The target was a winged helix DNA-binding domain-containing protein from Chloroflexota.

Target sequence: MSELNSVIHQPIRLQIMSLVTSLDGEMHIEFTYLQKILQVTAGNLGAHLRKLEDEGFISIQKTFLSRKPHTYIETTPLGHQAFAEHVAALADILQQTPITKLDESN

Starting nanobody (numbered sequentially, not by an antibody scheme): EVQLVESGGGLVQPGRSLTLSCAASGFNVSIDRMGWYRQAPGKQRELVAAIFRELINYADSVKGRFTISRDNAKNSIYLQMNSLRPEDTALYYCAAKLIYNPTKTYWGQGTQVTVSS

The predicted pose of the binder on its target:
């Protein structure tokens, strides 16, 4: 049961999921901020966000603040669960490394 | 292990100021999401302020009066509370959500802030 999620296991999408799951319910992250943090083009970021949205892992919400539109990205319950399972799968892979065997040989 | 230790609570008069501190260990405050929450008697716990990297958010009820900050060298966050009001009376908690374990929130023990005339 320790399989990596192929949609999440991509450098940019992994970072997106890590960021948005950390903020779930308490802070919202805007598209422009994600672009700045990840240092990718708007087109590249948009494509990654669409891939995650198509899988149901994020939702994109629009709101208005001081009459200005703001686009926020949030994780969904499905996305939150999928990321947690992915992190667990990564942890399992790391526990299979020979590091503990090296400690025993010392 | 992850530990959060709050301090700085107390009894103060309205209009006065307090600074809460939260010392963290077992993770890096510069990377992970940190926040201050409060729970008044008979009410649900509510977010007061959150910090994640460069992002900061405040509850509307405290904007302009409270300031969250982070000291990476001391691995700590702070809440500067100015112009305190009786309705700010609550048990204040430090909380962390680590990017490597996104389903878990770590909580401190809480520090009491009481604002009374």

All structures here were predicted, and each binding outcome was computed from the modelled interface rather than measured.

## Design 1: K104Y

The replacement K104Y, in CDR3, left predicted binding about the same. Neither lysine nor tyrosine made a lasting contact with the target, so the new ring apparently had nothing to rest against. Despite some reshuffled packing elsewhere, the starting nanobody remained the template, the best design so far.

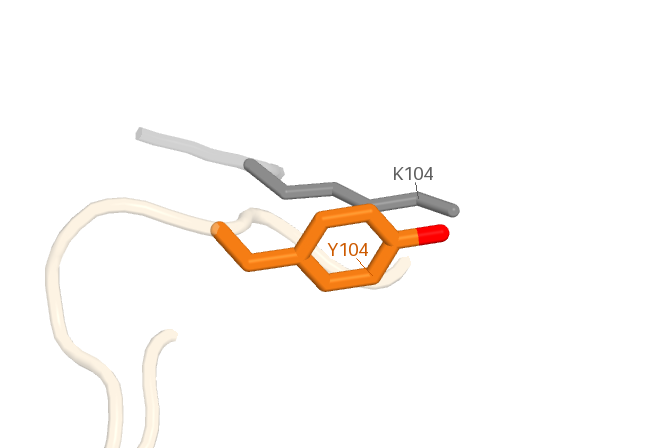
K104Y is shown with the old side chain in gray and the new in orange; target residues, blue in the close-ups, are too distant to appear here. Throughout, dashed lines are the polar contacts of just the one model drawn; the text counts only contacts that most of the models share.

## Design 2: E54D

With E54D in CDR2, the design ranked level with the template. Glutamate had packed against target Y33 and hydrogen-bonded to it through both backbone and side chain. The shorter aspartate kept only the side-chain bond, which suggested that retaining the carboxylate was enough. The replacement was not kept.

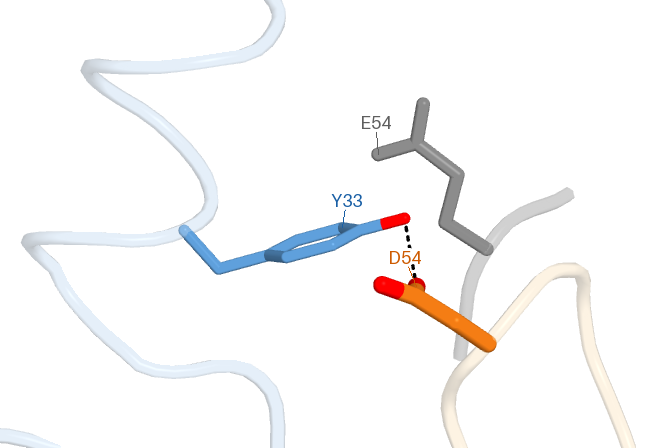
E54D is shown beside target Y33.

## Design 3: I99G

Computed binding hardly moved with I99G in CDR3. Isoleucine had only grazed target S18, S22 and F83, and glycine still brushed the two serines. The hydrophobic side chain probably buried too little surface to be missed, and the template stayed as it was.

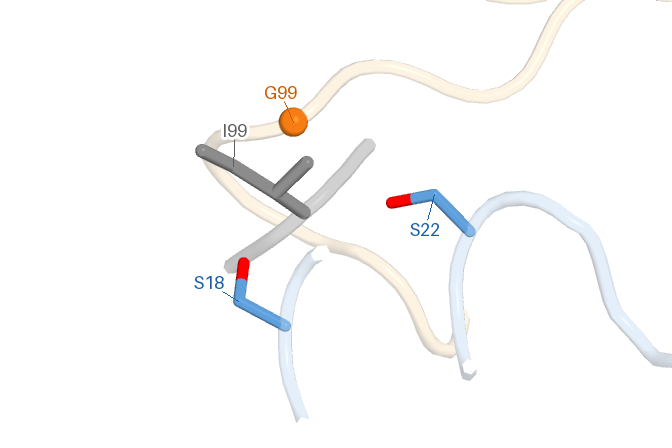
I99G is shown with target S18 and S22.

## Design 4: E54V

E54V in CDR2 was predicted to diminish binding. Glutamate had hydrogen-bonded to target Y33, whereas the valine variant could not be placed reliably on the target. Since aspartate had been tolerated, the likely problem was the loss of a polar group able to partner the tyrosine.

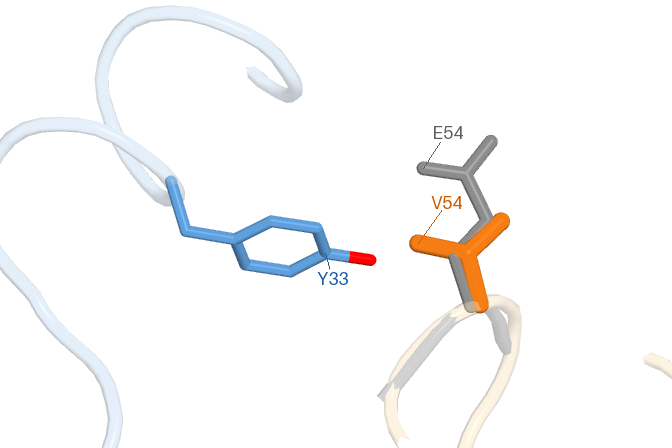
E54V is overlaid on the template's pose, next to target Y33.

## Design 5: S30E

S30E in CDR1 made no appreciable difference to predicted binding and was not retained. Neither residue engaged the target consistently, leaving the added charge without a partner. Binder P102 gained packing with target S18 and S22, and binder T103 with target F83, while binder L55 lost target I29.

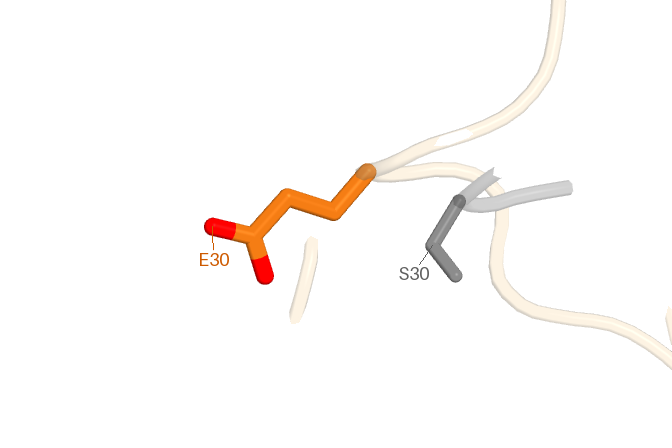
S30E is shown with no target residue near enough to draw.

## Design 6: L98K

Computed binding went up sharply with L98K in CDR3, and this design became the template. Neither leucine nor lysine held a steady contact with the target. Further along the loop, however, N101 gained packing against target V87, and P102 against target S18 and S22.

Lysine may have favored a loop conformation that fitted the target helices better. But the same P102 contacts had appeared with S30E to no benefit, so the contacts did not fully explain the gain.

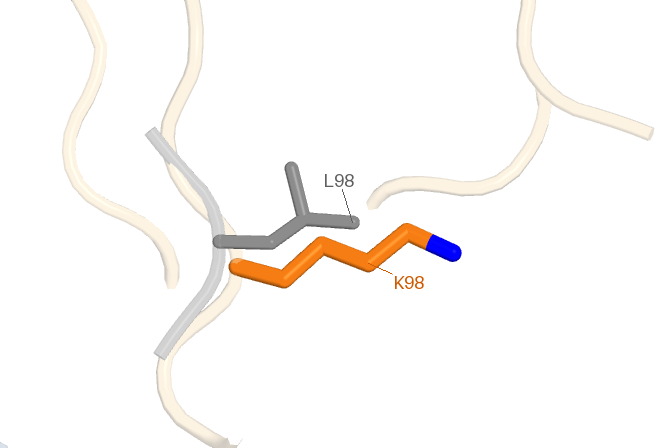
L98K is shown without target residues, none being close enough.

## Design 7: R53Q

On the new template, R53Q in CDR2 ranked lower. Arginine and glutamine both only skimmed target L19 and Y33, so the contacts offered no clear explanation. Possibly the smaller amide covered this hydrophobic and aromatic patch less well than arginine's long chain and broad, flat tip.

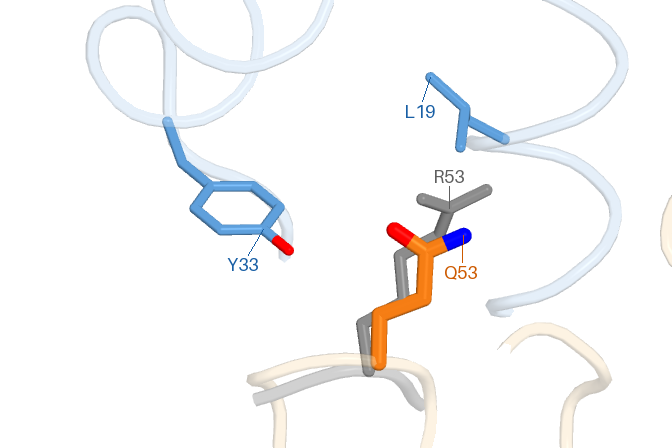
R53Q is shown near target L19 and Y33.

## Design 8: I56T

Predicted binding was much weaker with I56T in CDR2. Both side chains made only glancing contact with target M27, which did not account for so large a drop. Isoleucine may have supported the nanobody's own structure, positioning its interface neighbors L55 and N57 in a way the smaller, polar threonine could not.

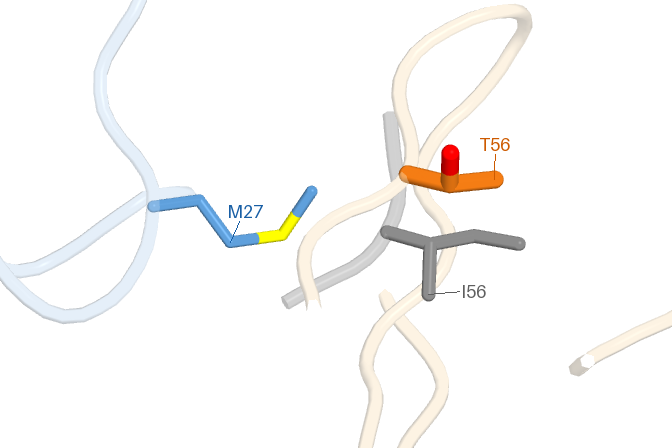
I56T is shown alongside target M27.

## Design 9: P102Y

P102Y in CDR3 was predicted to diminish binding severely. Proline had nestled against target S18, T21, S22 and F83, where two helices came together. With tyrosine, no dependable binding pose emerged. The large ring probably did not fit there, and the loop also gave up proline's backbone restraint.

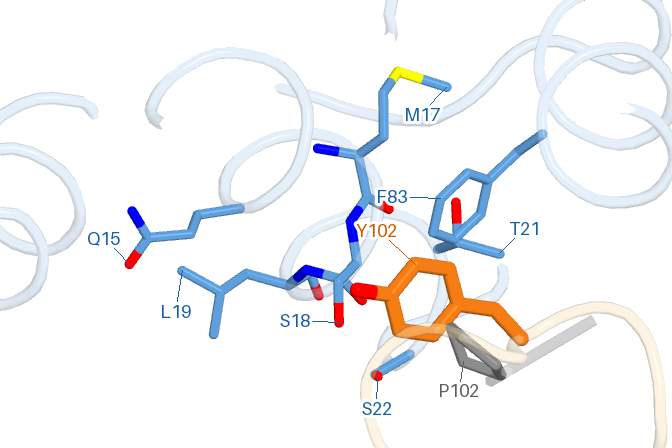
P102Y is laid onto the template's pose among target residues including S18, T21, S22 and F83.

## Design 10: T103S

Computed binding went down with T103S in CDR3. Threonine had packed against target H80, F83 and A84, while serine only brushed T21, H80 and A84. Binder N101 also lost target V87, and binder P102 lost target S18. Because serine kept the hydroxyl, threonine's methyl group seemed to help seat the loop.

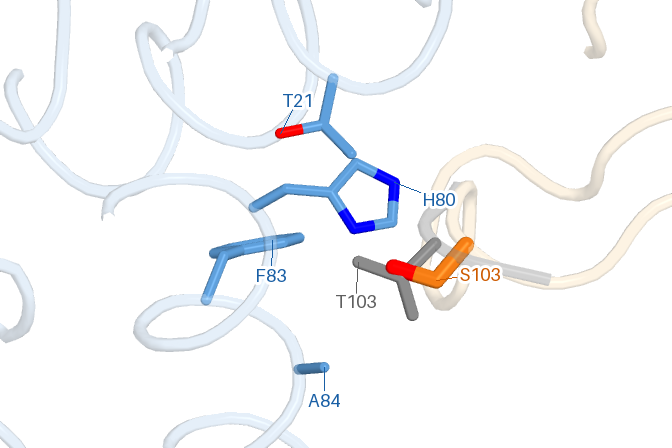
T103S is shown with target T21, H80, F83 and A84.

## Design 11: K97H

The CDR3 replacement K97H ranked far lower. In the template, lysine lay against target S22 and D24 and formed a salt bridge with D24. The histidine variant had no trustworthy pose. Being shorter and mostly uncharged at neutral pH, histidine was presumably a poor partner for that aspartate.

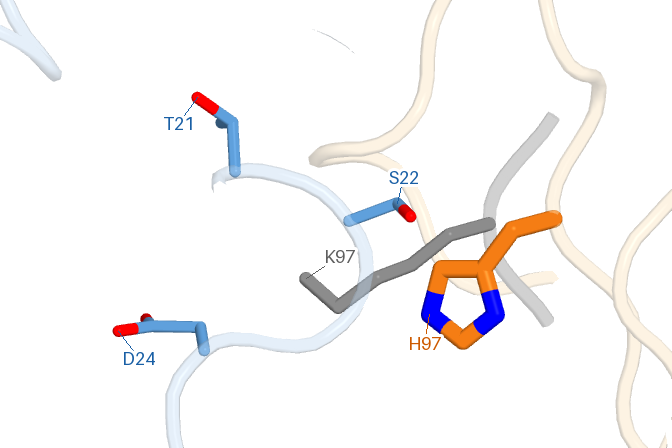
K97H is shown with target T21, S22 and D24.

## Design 12: N57L

With N57L in CDR2, computed binding went down steeply. Leucine preserved the packing against target M27 but could not reproduce asparagine's hydrogen bond to the backbone of target E26. Binder R33 and L47 also lost packing with target S22 and E26, respectively, and binder E54 lost a hydrogen bond to target Y33. The amide may have helped align the nanobody with the target loop.

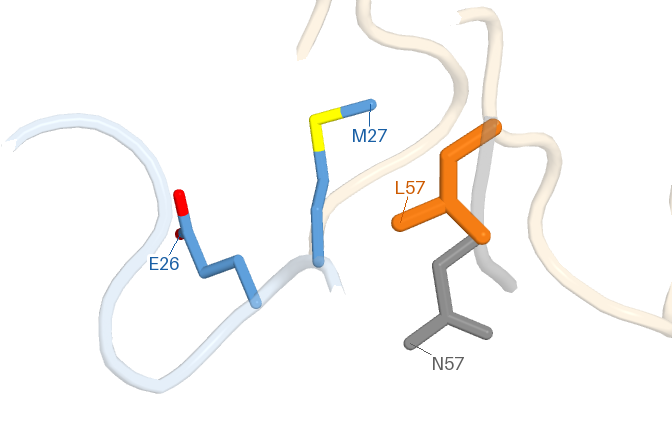
N57L is shown beside target E26 and M27.

## Design 13: R53Y

R53Y in CDR2 was predicted to boost binding, and it joined L98K in the template. Where arginine had merely skimmed target L19 and Y33, tyrosine packed against both and reached target I37. An aromatic ring plausibly suited this largely nonpolar patch better than arginine or glutamine.

Next door, binder E54 exchanged its side-chain hydrogen bond to target Y33 for a backbone one and gained a salt bridge with target K36, which may also have contributed.

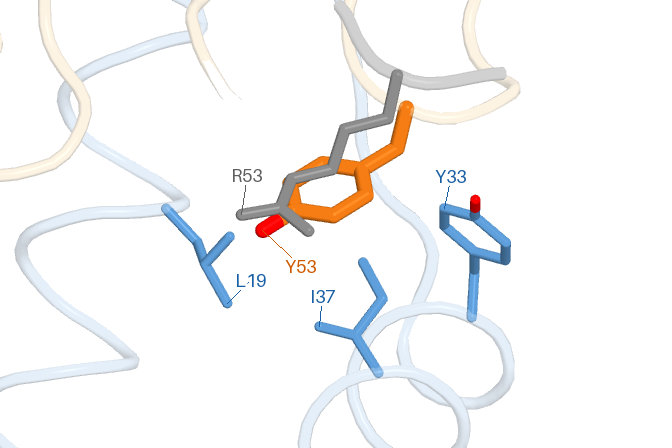
R53Y is shown with target L19, Y33 and I37.

## Design 14: R33H

Against this template, R33H in CDR1 gave much weaker predicted binding. Arginine had packed against target S22, hydrogen-bonded to its backbone and formed a salt bridge with target E26. Histidine kept the S22 packing and hydrogen-bonded to E26, but apparently lacked the reach and charge to do the rest. Binder A50 and K97 also lost packing with target M27 and D24, respectively.

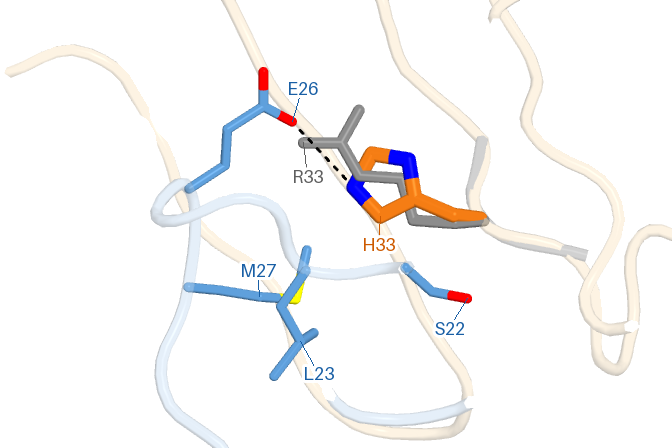
R33H is shown with target S22, L23, E26 and M27.

## Design 15: P102A

P102A in CDR3 ranked far lower than the template. Alanine retained proline's packing with target T21 and S22 but not with S18 or F83. Binder K97 lost target S22, and binder N101 lost target V87. With both a larger and a smaller residue faring badly, proline's particular shape and rigidity seemed to matter.

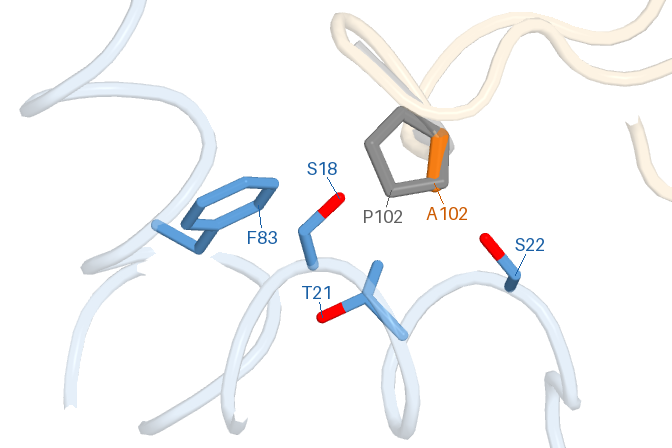
P102A is shown with target S18, T21, S22 and F83.

## Design 16: R33Y

R33Y in CDR1 was predicted to diminish binding greatly. The tyrosine packed against target L23 and hydrogen-bonded to target E26, but arginine's salt bridge and its hold on target S22 were gone.

The nanobody also shifted. Among other changes, its F52 left target S22 and picked up I29 and I37, while its Y53 lost target L19. As with histidine, a hydrogen bond to E26 seemed a poor substitute for arginine's charged link between helix and loop.

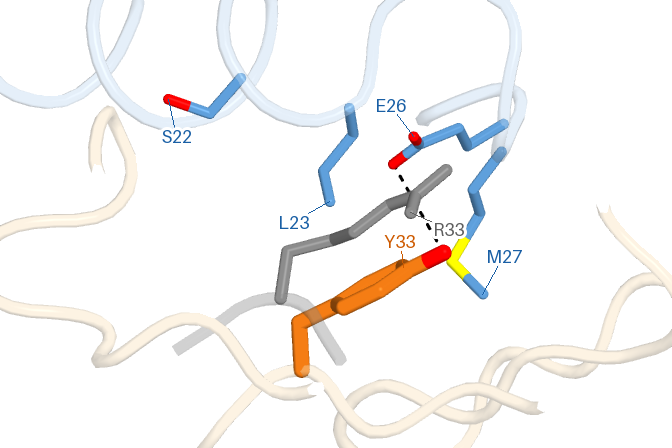
Binder R33Y is shown near target S22, L23, E26 and M27.

## Design 17: K97H

K97H in CDR3, now on the template carrying R53Y, again sent computed binding far down. Lysine had still packed against target S22 and D24 and paired with the latter's charge, and again the variant could not be positioned with confidence. The added CDR2 packing evidently did not compensate.

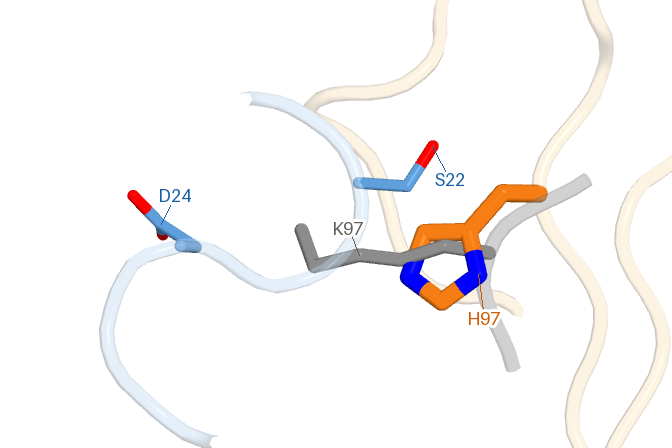
K97H is shown beside target S22 and D24.

## Design 18: T103L

Predicted binding was weaker with T103L in CDR3. Threonine packed against target H80 and A84 in this template, and leucine added T21 and F83. Binder I99 gained target L19 too, but binder K97 lost target S22 and binder N101 lost target V87. The extra bulk may have displaced the loop, with threonine a better fit than either serine or leucine.

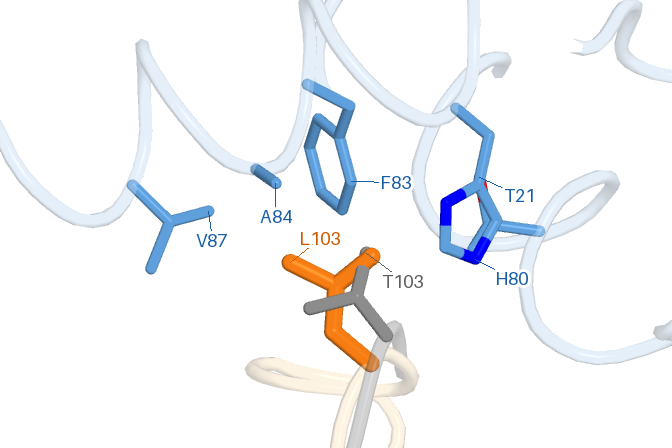
T103L is shown with target T21, H80, F83, A84 and V87.

## Design 19: P102R

P102R in CDR3 ranked much lower. In place of proline's close fit against target S18, T21, S22 and F83, arginine yielded no reliable pose. A long, flexible, charged side chain probably suited this site poorly, in keeping with the preference for proline over tyrosine and alanine.

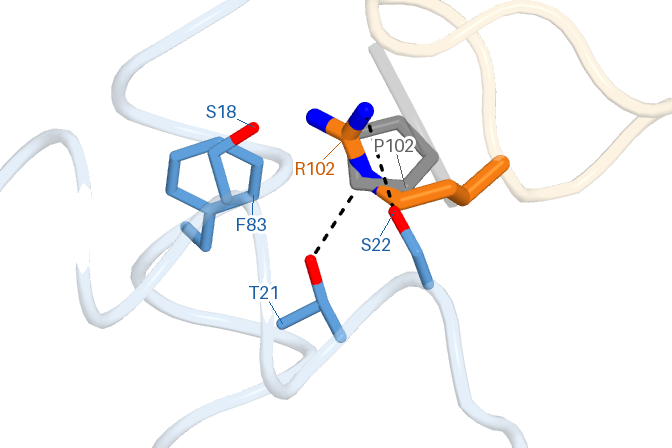
P102R is shown among target S18, T21, S22 and F83.

## The final design and what the predictions favored

The best design overall was design 13, carrying L98K and R53Y. Its predicted binding was far stronger than the starting nanobody's, although the modelled interface was only moderately confident.

Final sequence: EVQLVESGGGLVQPGRSLTLSCAASGFNVSIDRMGWYRQAPGKQRELVAAIFYELINYADSVKGRFTISRDNAKNSIYLQMNSLRPEDTALYYCAAKKIYNPTKTYWGQGTQVTVSS

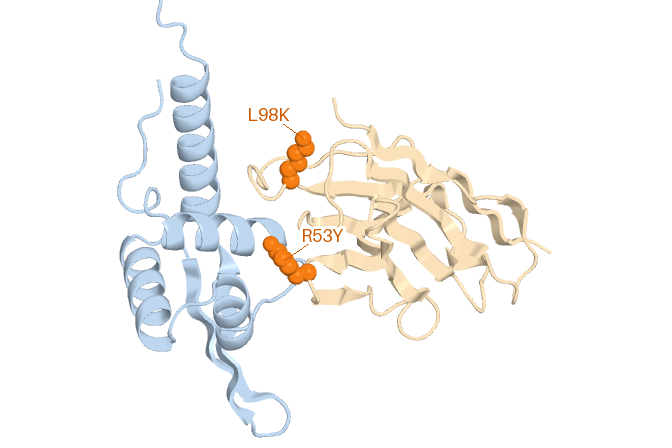
The whole final complex is shown with the target in pale blue, the binder in pale orange and the L98K and R53Y side chains as orange spheres.

At the target's acidic loop, the predictions favored long, positively charged binder side chains: R33 for target E26 and K97 for target D24. Hydrogen bonds completed the grip on E26, from binder N57 to its backbone and from framework Y37, which was never varied.

The nonpolar surface around target L19, L23, M27, I29, Y33 and I37 was covered by binder A50, F52, Y53 and L55, with tyrosine the best residue tried at 53. Beside them, binder position 54 favored an acidic side chain near target Y33 and K36.

Against the helices bearing target S18 to S22 and H80 to V87, fit appeared to matter more than bulk, favoring a rigid proline at binder position 102 and a compact, branched threonine at 103. Lysine at binder position 98 and isoleucine at 56 mattered greatly despite little direct contact, whereas the replacements tried at 30, 99 and 104 were neutral.

In the binder, the predictions argued against trading R33 or K97 for aromatic rings, putting aliphatic side chains at 54 or 57, using a smaller polar residue at 53 or 56, and resizing P102 or T103.